Designing an antibody against a KH domain-containing protein

The binder covers a mostly β-strand surface, with neighbouring loops and helices, on a KH domain-containing protein from Granulicella sp. dw_53.

Target sequence: MNDIQIIVDWMDSLIQVLVDYPKDVFVKALPTSEGFTLSVIVNPVDTEKLIGREGSNAEALQQLLVEVGMVKNLKLSLDIEGQQAPQENAVR

The binder is an antibody Fv, made of heavy-chain (HC) and light-chain (LC) variable domains.

Starting design: VH: QVQLVQSGAEVKKPGSSVKVSCKASGGTISGYYISWVRQAPGQGLEWMGGIIPDLGWINYAQKFQGRVTITADESTSTAYMELSSLRSEDTAVYYCARANWRTVRDSAMDVWGQGTMVTVSS VL: QSVLTQPPSVSGAPGQRVTISCTGGNSNTGKRILVHWYQQLPGAAPKLLIYGNDKRPSGVPDRFSGSQSGTSASLAITGLQADDEADYYCQSTDNVNFRGFFGGGTQLTVL

Modelled complex:
Amino acid sequence: MNDIQIIVDWMDSLIQVLVDYPKDVFVKALPTSEGFTLSVIVNPVDTEKLIGREGSNAEALQQLLVEVGMVKNLKLSLDIEGQQAPQENAVR
Amino acid sequence: QVQLVQSGAEVKKPGSSVKVSCKASGGTISGYYISWVRQAPGQGLEWMGGIIPDLGWINYAQKFQGRVTITADESTSTAYMELSSLRSEDTAVYYCARANWRTVRDSAMDVWGQGTMVTVSS
Amino acid sequence: QSVLTQPPSVSGAPGQRVTISCTGGNSNTGKRILVHWYQQLPGAAPKLLIYGNDKRPSGVPDRFSGSQSGTSASLAITGLQADDEADYYCQSTDNVNFRGFFGGGTQLTVL
Repeated sequence: MNDIQIIVDWMDSLIQVLVDYPKDVFVKALPTSEGFTLSVIVNPVDTEKLIGREGSNAEALQQLLVEVGMVKNLKLSLDIEGQQAPQENAVR
Repeated sequence: QVQLVQSGAEVKKPGSSVKVSCKASGGTISGYYISWVRQAPGQGLEWMGGIIPDLGWINYAQKFQGRVTITADESTSTAYMELSSLRSEDTAVYYCARANWRTVRDSAMDVWGQGTMVTVSS
Repeated sequence: QSVLTQPPSVSGAPGQRVTISCTGGNSNTGKRILVHWYQQLPGAAPKLLIYGNDKRPSGVPDRFSGSQSGTSASLAITGLQADDEADYYCQSTDNVNFRGFFGGGTQLTVL
């Protein structure tokens, strides 16, 4: 329990360093069957920068999060919410 | 169109329990977060707890911890909330509501039940 | 156990614009607020009005809009109509446990 809150706070701080509008960063842990997805919202102007060319920055953040999760025995993944997602949300 | 249909109004004595049902019609509770929210007469909305049936993931508001039990039966698309050791202060309309939970922006309660009046009096 | 602060009441004349604020009172882990808004007509269940600060579900007129700045969110209603007379609630959830936090509600009166 404390570990997931610490990891959420750490990711929040890390992303704040990476973006132009750190006050607009929001990170939330969404439960999954095996662990959590950390879902991230940033200012729209920061979304492409955070994702990077060909998704390279997002992939790096994801790999780091996975490694942190392994140390804590948590299955973690990252999702950067860049757009309104009625289509993403309609599948349930 | 999905609807959440709740069980009927109940009159209860102090110290007893009530179990309210919330059935999805024209849809399912699978893949959703089902919340329970109550509203005492003339008061605001108060969140009590919720369940993600797919995961068996349950959380309660601290105020109700130990008195509330939330369950779900996916085969009948029905969620239940049971509140025990009833007091006069528990007189309220009890709502169930369905939310998407897989993204942050869409975690709103988009479908609400009609409400169940529970009156606790001697 | 988050505190969301709303004004207890607002009023406006038909055709006018009103706004309702929703402010996170205490510091928590998040720096910005992300809220959903609900309309509750007299005697009715709440109805989702705005989600994710500024998104409008199908069927909600575009004279309802939402915005966010820092720890505060706002619901705006333009072209005010008598049928808008209702209670309005903001709602947020915590970062980990999906615990719902409602504001105290705002009673809108159309004069």

Binder residues carry an HC or LC prefix, and residues without one belong to the target. Numbering is sequential along each chain and follows no antibody scheme. All structures and effects described here are computed, and none is measured. Each step is made on the running best, initially the starting design, and compared with it.

Could you say whether LC K55R is a favourable change for binding the target? It is predicted to be neutral, and is not kept. Neither lysine nor arginine holds a steady contact from this CDR-L2 position, so exchanging one positive side chain for another probably matters little to the interface.

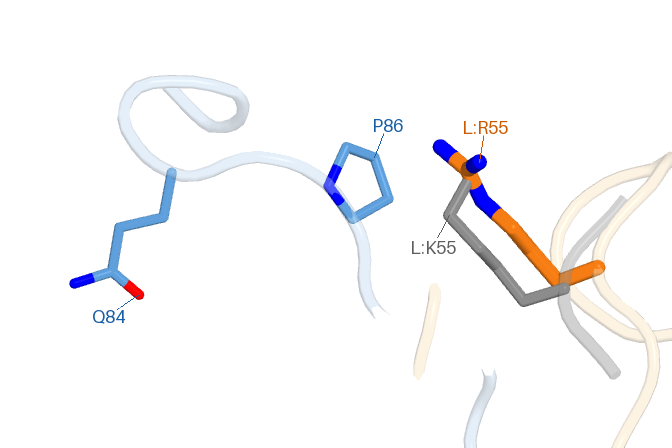
LC K55R is shown with Gln84 and Pro86, with the old side chain in grey, the new one in orange and target residues in blue. Throughout, dashed lines are the polar contacts of just the one model drawn; the description keeps to bonds found in a majority of the models.

Does LC T29I improve predicted binding, or is it a liability? Neither, so the starting design stays. This CDR-L1 position has no lasting contact before or after, but the pose shifts. LC Arg32 gains a salt bridge with Asp12, while LC Thr93 and LC Asp94 lose hydrogen bonds to Lys28. Such gains and losses may cancel.

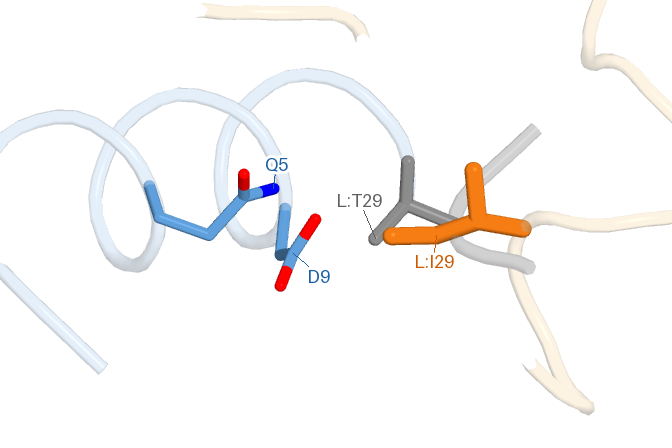
LC T29I is shown with target residues Gln5 and Asp9.

Assume HC D106Q + LC L34M is introduced. Is binding predicted to drop? No, it is predicted to stay level, and the pair is set aside. In CDR-H3, HC Asp106 only grazes Pro86, and glutamine finds no steady partner. In CDR-L1, the flexible, nonpolar LC Met34 reaches Phe26, which leucine does not, but the pair brings no net benefit.

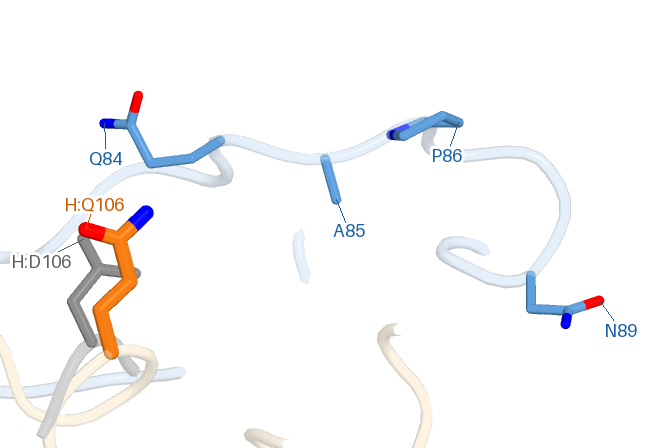
HC D106Q is shown with target residues Gln84, Ala85, Pro86 and Asn89.

Is HC I52S a favourable change for binding? No, it is predicted to be unfavourable, and isoleucine stays. HC Ile52 in CDR-H2 just brushes Pro31. With serine that contact goes, the pose shifts, and the LC Asp94 backbone loses its hydrogen bond to Lys28. So light a touch on Pro31 hardly explains the result, and the bulkier isoleucine may also support the surrounding loops.

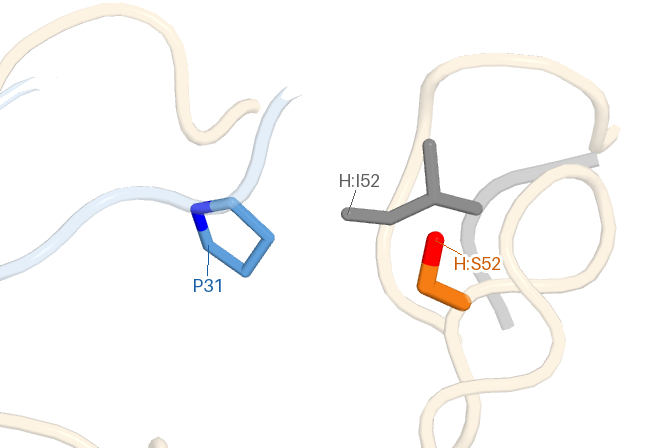
HC I52S is shown with target residue Pro31.

Does HC V104P + LC T93E improve binding, or is it a liability? It improves predicted binding, and the pair enters the running best. In CDR-H3, HC Val104 lies against Phe26, Lys28 and Ile41, and its backbone hydrogen-bonds to Glu81. Proline, which has no backbone NH, gives up that bond but keeps the packing and adds Ser39. In CDR-L3, the hydrogen bond from LC Thr93 to Lys28 becomes a salt bridge from LC Glu93, which also rests against Phe26. The pose shifts, and LC Asn95 reaches Gln5 and Val8. Both a stiffer loop and the pairing of opposite charges could help, but this step cannot separate them.

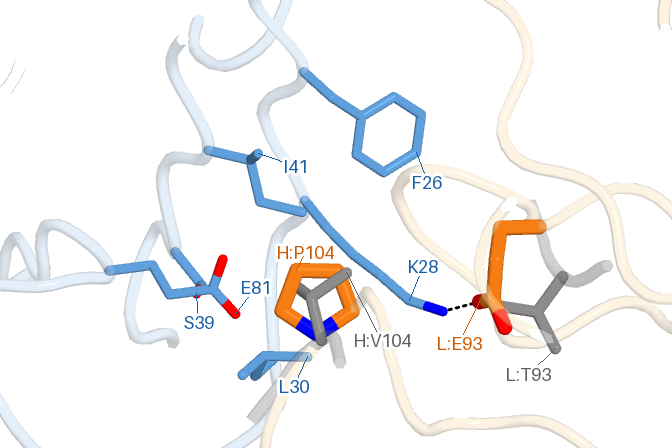
HC V104P + LC T93E is shown with target residues Phe26, Lys28, Leu30, Ser39, Ile41 and Glu81.

Suppose HC D110F is introduced. Is binding expected to drop? No, it is expected to stay level, and aspartate is retained. HC Asp110 in CDR-H3 only skims Arg92, and the phenylalanine ring finds nothing on the target to settle against. Elsewhere, LC Asn95 gains a hydrogen bond to the Val27 backbone, while other light-chain contacts with Asp12, Phe26 and Lys28 lapse.

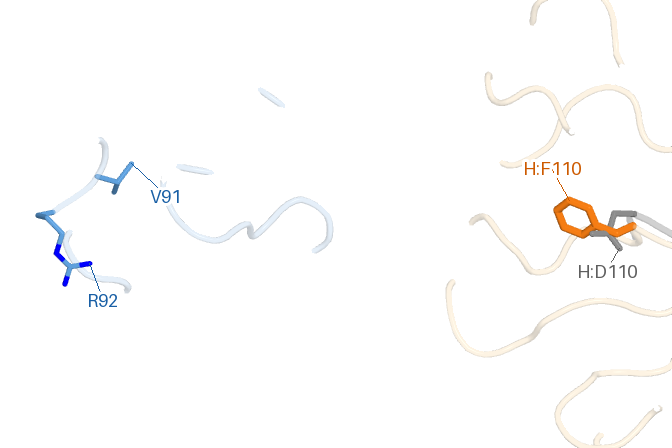
HC D110F is shown with target residues Val91 and Arg92.

Could you say whether HC A108G is favourable for binding? Yes, it is predicted to be favourable, and it joins the running best. Neither residue at this CDR-H3 position contacts the target steadily, so the effect is presumably indirect, perhaps because glycine allows backbone shapes that alanine resists. HC Pro104 trades Ile41 for Leu30, and LC Asn95 trades a hydrogen bond to Gln5 for one to the Val27 backbone. LC Val96 meets Ile4, and LC Glu93 leaves Phe26.

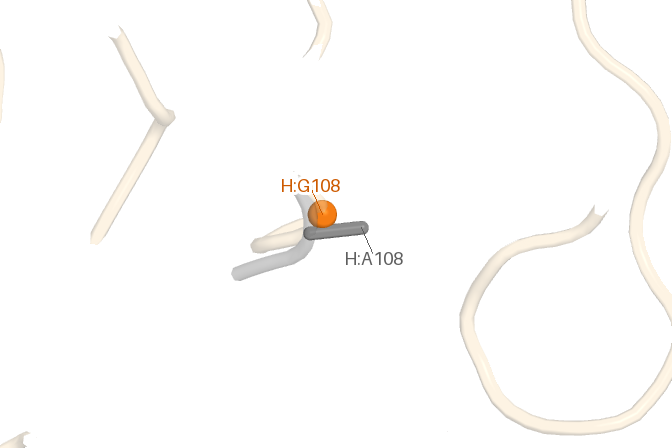
HC A108G is shown, with no target residue close enough to draw.

Does LC E93T help binding, or is it a liability? It is a predicted liability, so glutamate stays. The salt bridge with Lys28 dwindles to a faint touch from the shorter, uncharged threonine, and HC Pro104 loses Leu30. Because this reversal leaves the proline in place, it shows that glutamate contributes in its own right, probably through its charge and reach.

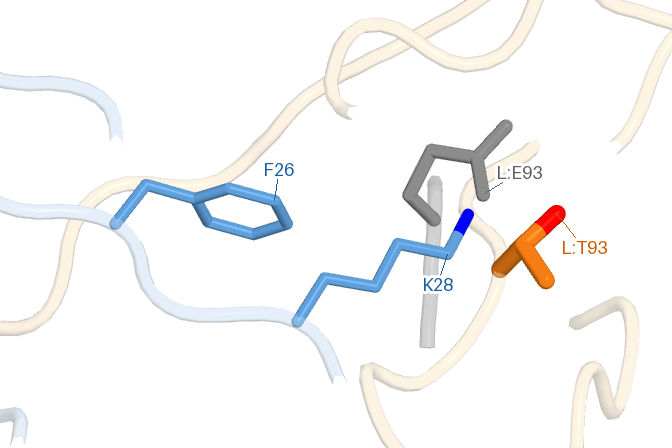
LC E93T is shown with target residues Phe26 and Lys28.

Assume LC E93Y + LC N95Y is introduced. Is binding predicted to drop? Yes, it is predicted to drop sharply, and the pair is discarded. LC Tyr93 scarcely reaches Lys28 and offers no salt bridge. Also in CDR-L3, LC Tyr95 keeps the backbone-to-backbone hydrogen bond with Ala29 and lies against Phe26 and Lys28, but loses asparagine's bond to the Val27 backbone. The pose shifts too. Aromatic bulk seems a poor substitute for these polar links, although the blame cannot be divided between the replacements.

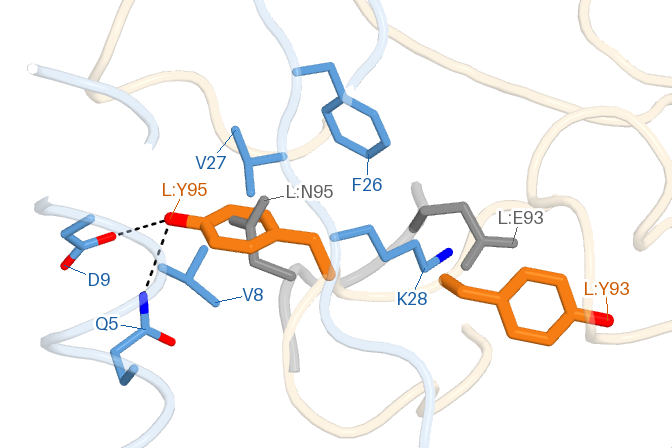
LC E93Y + LC N95Y is shown with target residues including Gln5, Phe26, Val27 and Lys28.

Would you call LC Y51W a favourable change for binding? It is predicted to be neither favourable nor harmful, and tyrosine stays. Neither aromatic side chain engages the target steadily from this framework position. HC Pro104 swaps Leu30 for Ile41, with no evident consequence.

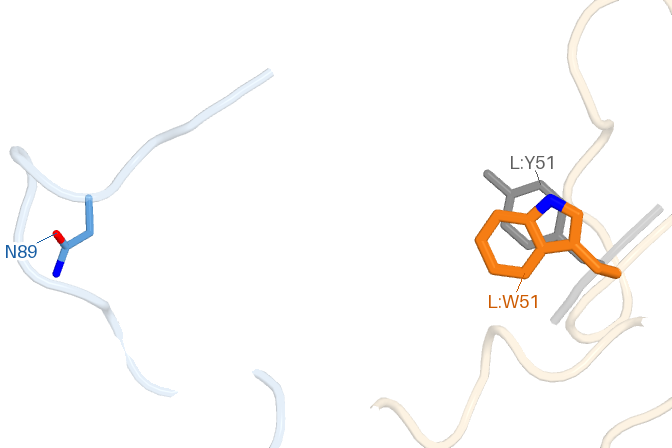
LC Y51W is shown with target residue Asn89.

Does HC L55S improve binding, or weaken it? It weakens predicted binding and is not kept. HC Leu55 in CDR-H2 covers Pro31, Thr32 and Ser33, where a target strand runs into a loop. Serine loses all of this, and a new contact between HC Trp101 and Leu30 does not compensate. The patch appears to need a larger, nonpolar side chain.

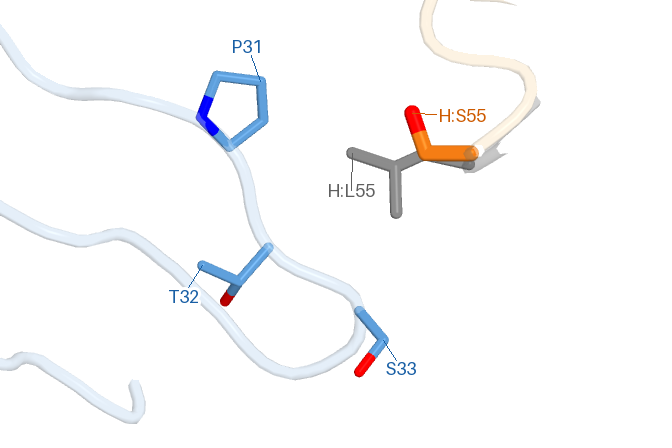
HC L55S is shown with target residues Pro31, Thr32 and Ser33.

Suppose HC R105Y + LC F98Q is introduced. Is binding predicted to fall? No, it is predicted to hold level, and neither replacement is kept. In CDR-H3, HC Arg105 lies against Ile41 and forms a salt bridge with Glu81. Tyrosine keeps Ile41 but exchanges Glu81 for Gln84. In CDR-L3, LC Phe98 rests on Lys28 and Pro31, whereas glutamine keeps Pro31 and hydrogen-bonds to Lys28 and the Ala29 backbone. The pose shifts, and the new bonds may offset what is lost, though neither replacement is tested alone.

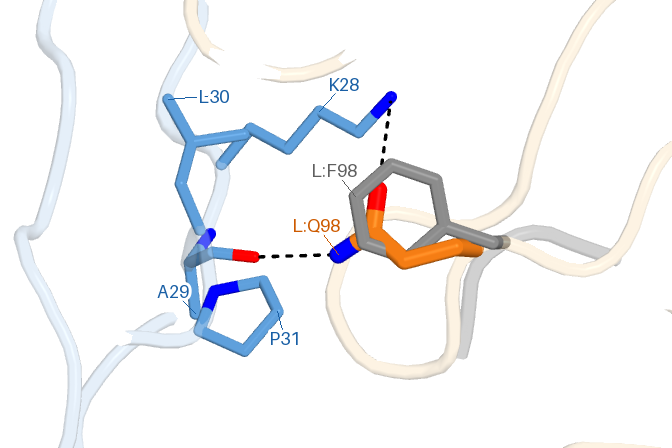
LC F98Q is shown with target residues Lys28, Ala29, Leu30 and Pro31.

Could you say whether HC W101E is a favourable change for binding? No, it is predicted to be strongly unfavourable, and tryptophan stays. HC Trp101 in CDR-H3 sits against Pro31, whereas glutamate holds no steady contact. As the pose shifts, HC Pro104 loses Lys28 and Ser39, and HC Arg105 loses Ile41. A new salt bridge from HC Asp106 to Lys28 does not rescue the design. Aromatic rings pack well against proline, and this one probably helps to seat the whole loop.

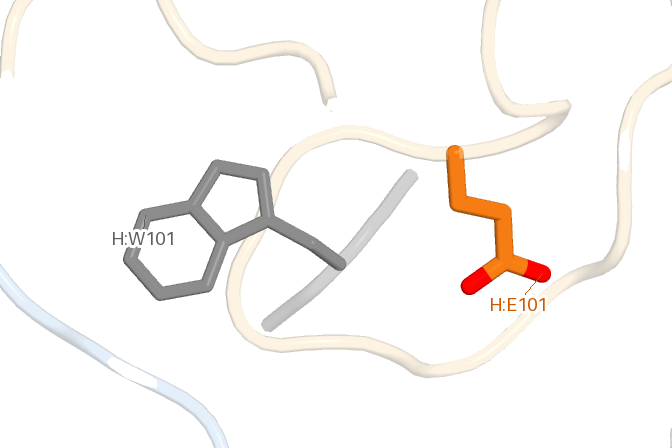
HC W101E is shown with the old binder laid onto the new pose and no target residue close enough to draw.

Is HC R102F an improvement for binding, or a liability? It is a predicted liability, so arginine stays. Both residues merely graze Leu30 from CDR-H3, so their own contacts do not explain the difference. The neighbouring HC Trp101 comes away from Pro31, which suggests an indirect cost.

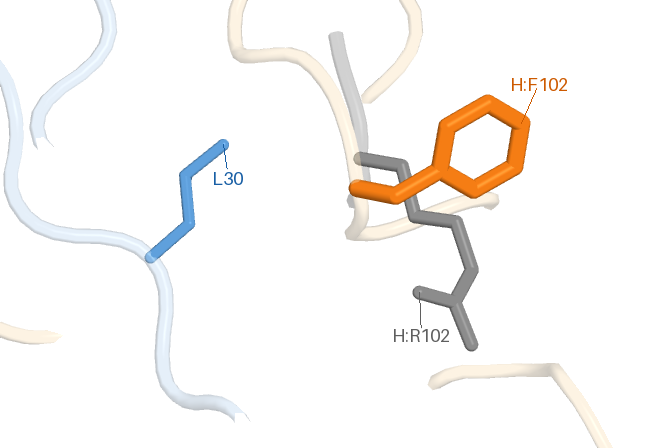
HC R102F is shown with target residue Leu30.

Assume HC R105S is introduced. Is binding predicted to drop? No, it is predicted to rise, and serine enters the running best. Arginine's salt bridge with Glu81 and its packing against Ile41 give way to hydrogen bonds to Glu81 from both the serine side chain and its backbone. LC Leu34 now meets Ile41, and HC Trp101 adds Leu30. A small polar residue may let the loop fit more closely, outweighing the lost salt bridge.

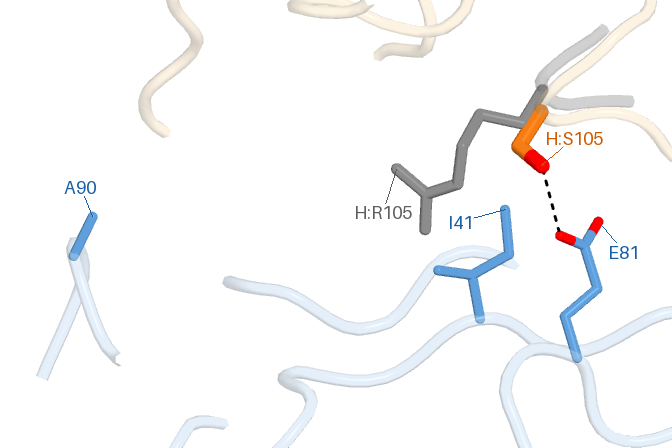
HC R105S is shown with target residues Ile41, Glu81 and Ala90.

The best design overall carries HC V104P + HC R105S + HC A108G + LC T93E. It is predicted to bind far better than the starting design, and its interface is modelled with confidence.

Final design: VH: QVQLVQSGAEVKKPGSSVKVSCKASGGTISGYYISWVRQAPGQGLEWMGGIIPDLGWINYAQKFQGRVTITADESTSTAYMELSSLRSEDTAVYYCARANWRTPSDSGMDVWGQGTMVTVSS VL: QSVLTQPPSVSGAPGQRVTISCTGGNSNTGKRILVHWYQQLPGAAPKLLIYGNDKRPSGVPDRFSGSQSGTSASLAITGLQADDEADYYCQSEDNVNFRGFFGGGTQLTVL

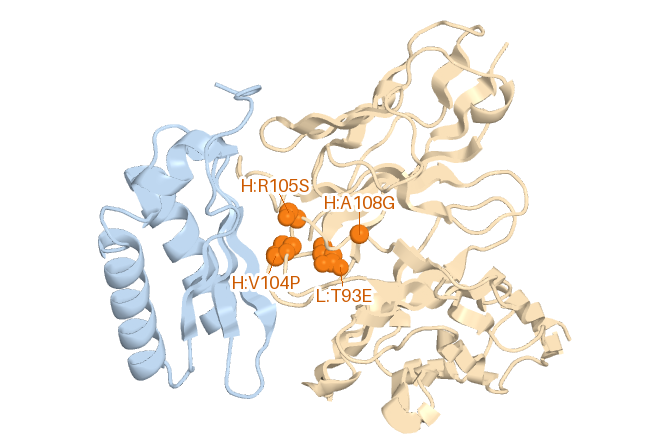
The whole final complex is shown with the target in pale blue, the binder in pale orange and the side chains that differ from the start as orange spheres.

For this target, the predictions favour large nonpolar side chains around Pro31, especially HC Trp101 and also HC Leu55, with HC Ile52 as a likely support. HC Trp57 and LC Phe98 share that patch, though neither is tested alone. Along the strand, they favour a negative charge at LC position 93 facing Lys28, with LC Asn95 bonding to the backbone of Val27 and Ala29. In CDR-H3, they favour a small hydrogen-bonding residue at HC position 105 facing Glu81, and glycine at HC position 108. HC Pro104 fits against Lys28, Leu30 and Ser39, but its separate contribution is unknown.

The predictions argue against small or charged substitutes for the heavy-chain residues tested around Pro31, against paired tyrosines at LC positions 93 and 95, and against phenylalanine in place of HC Arg102.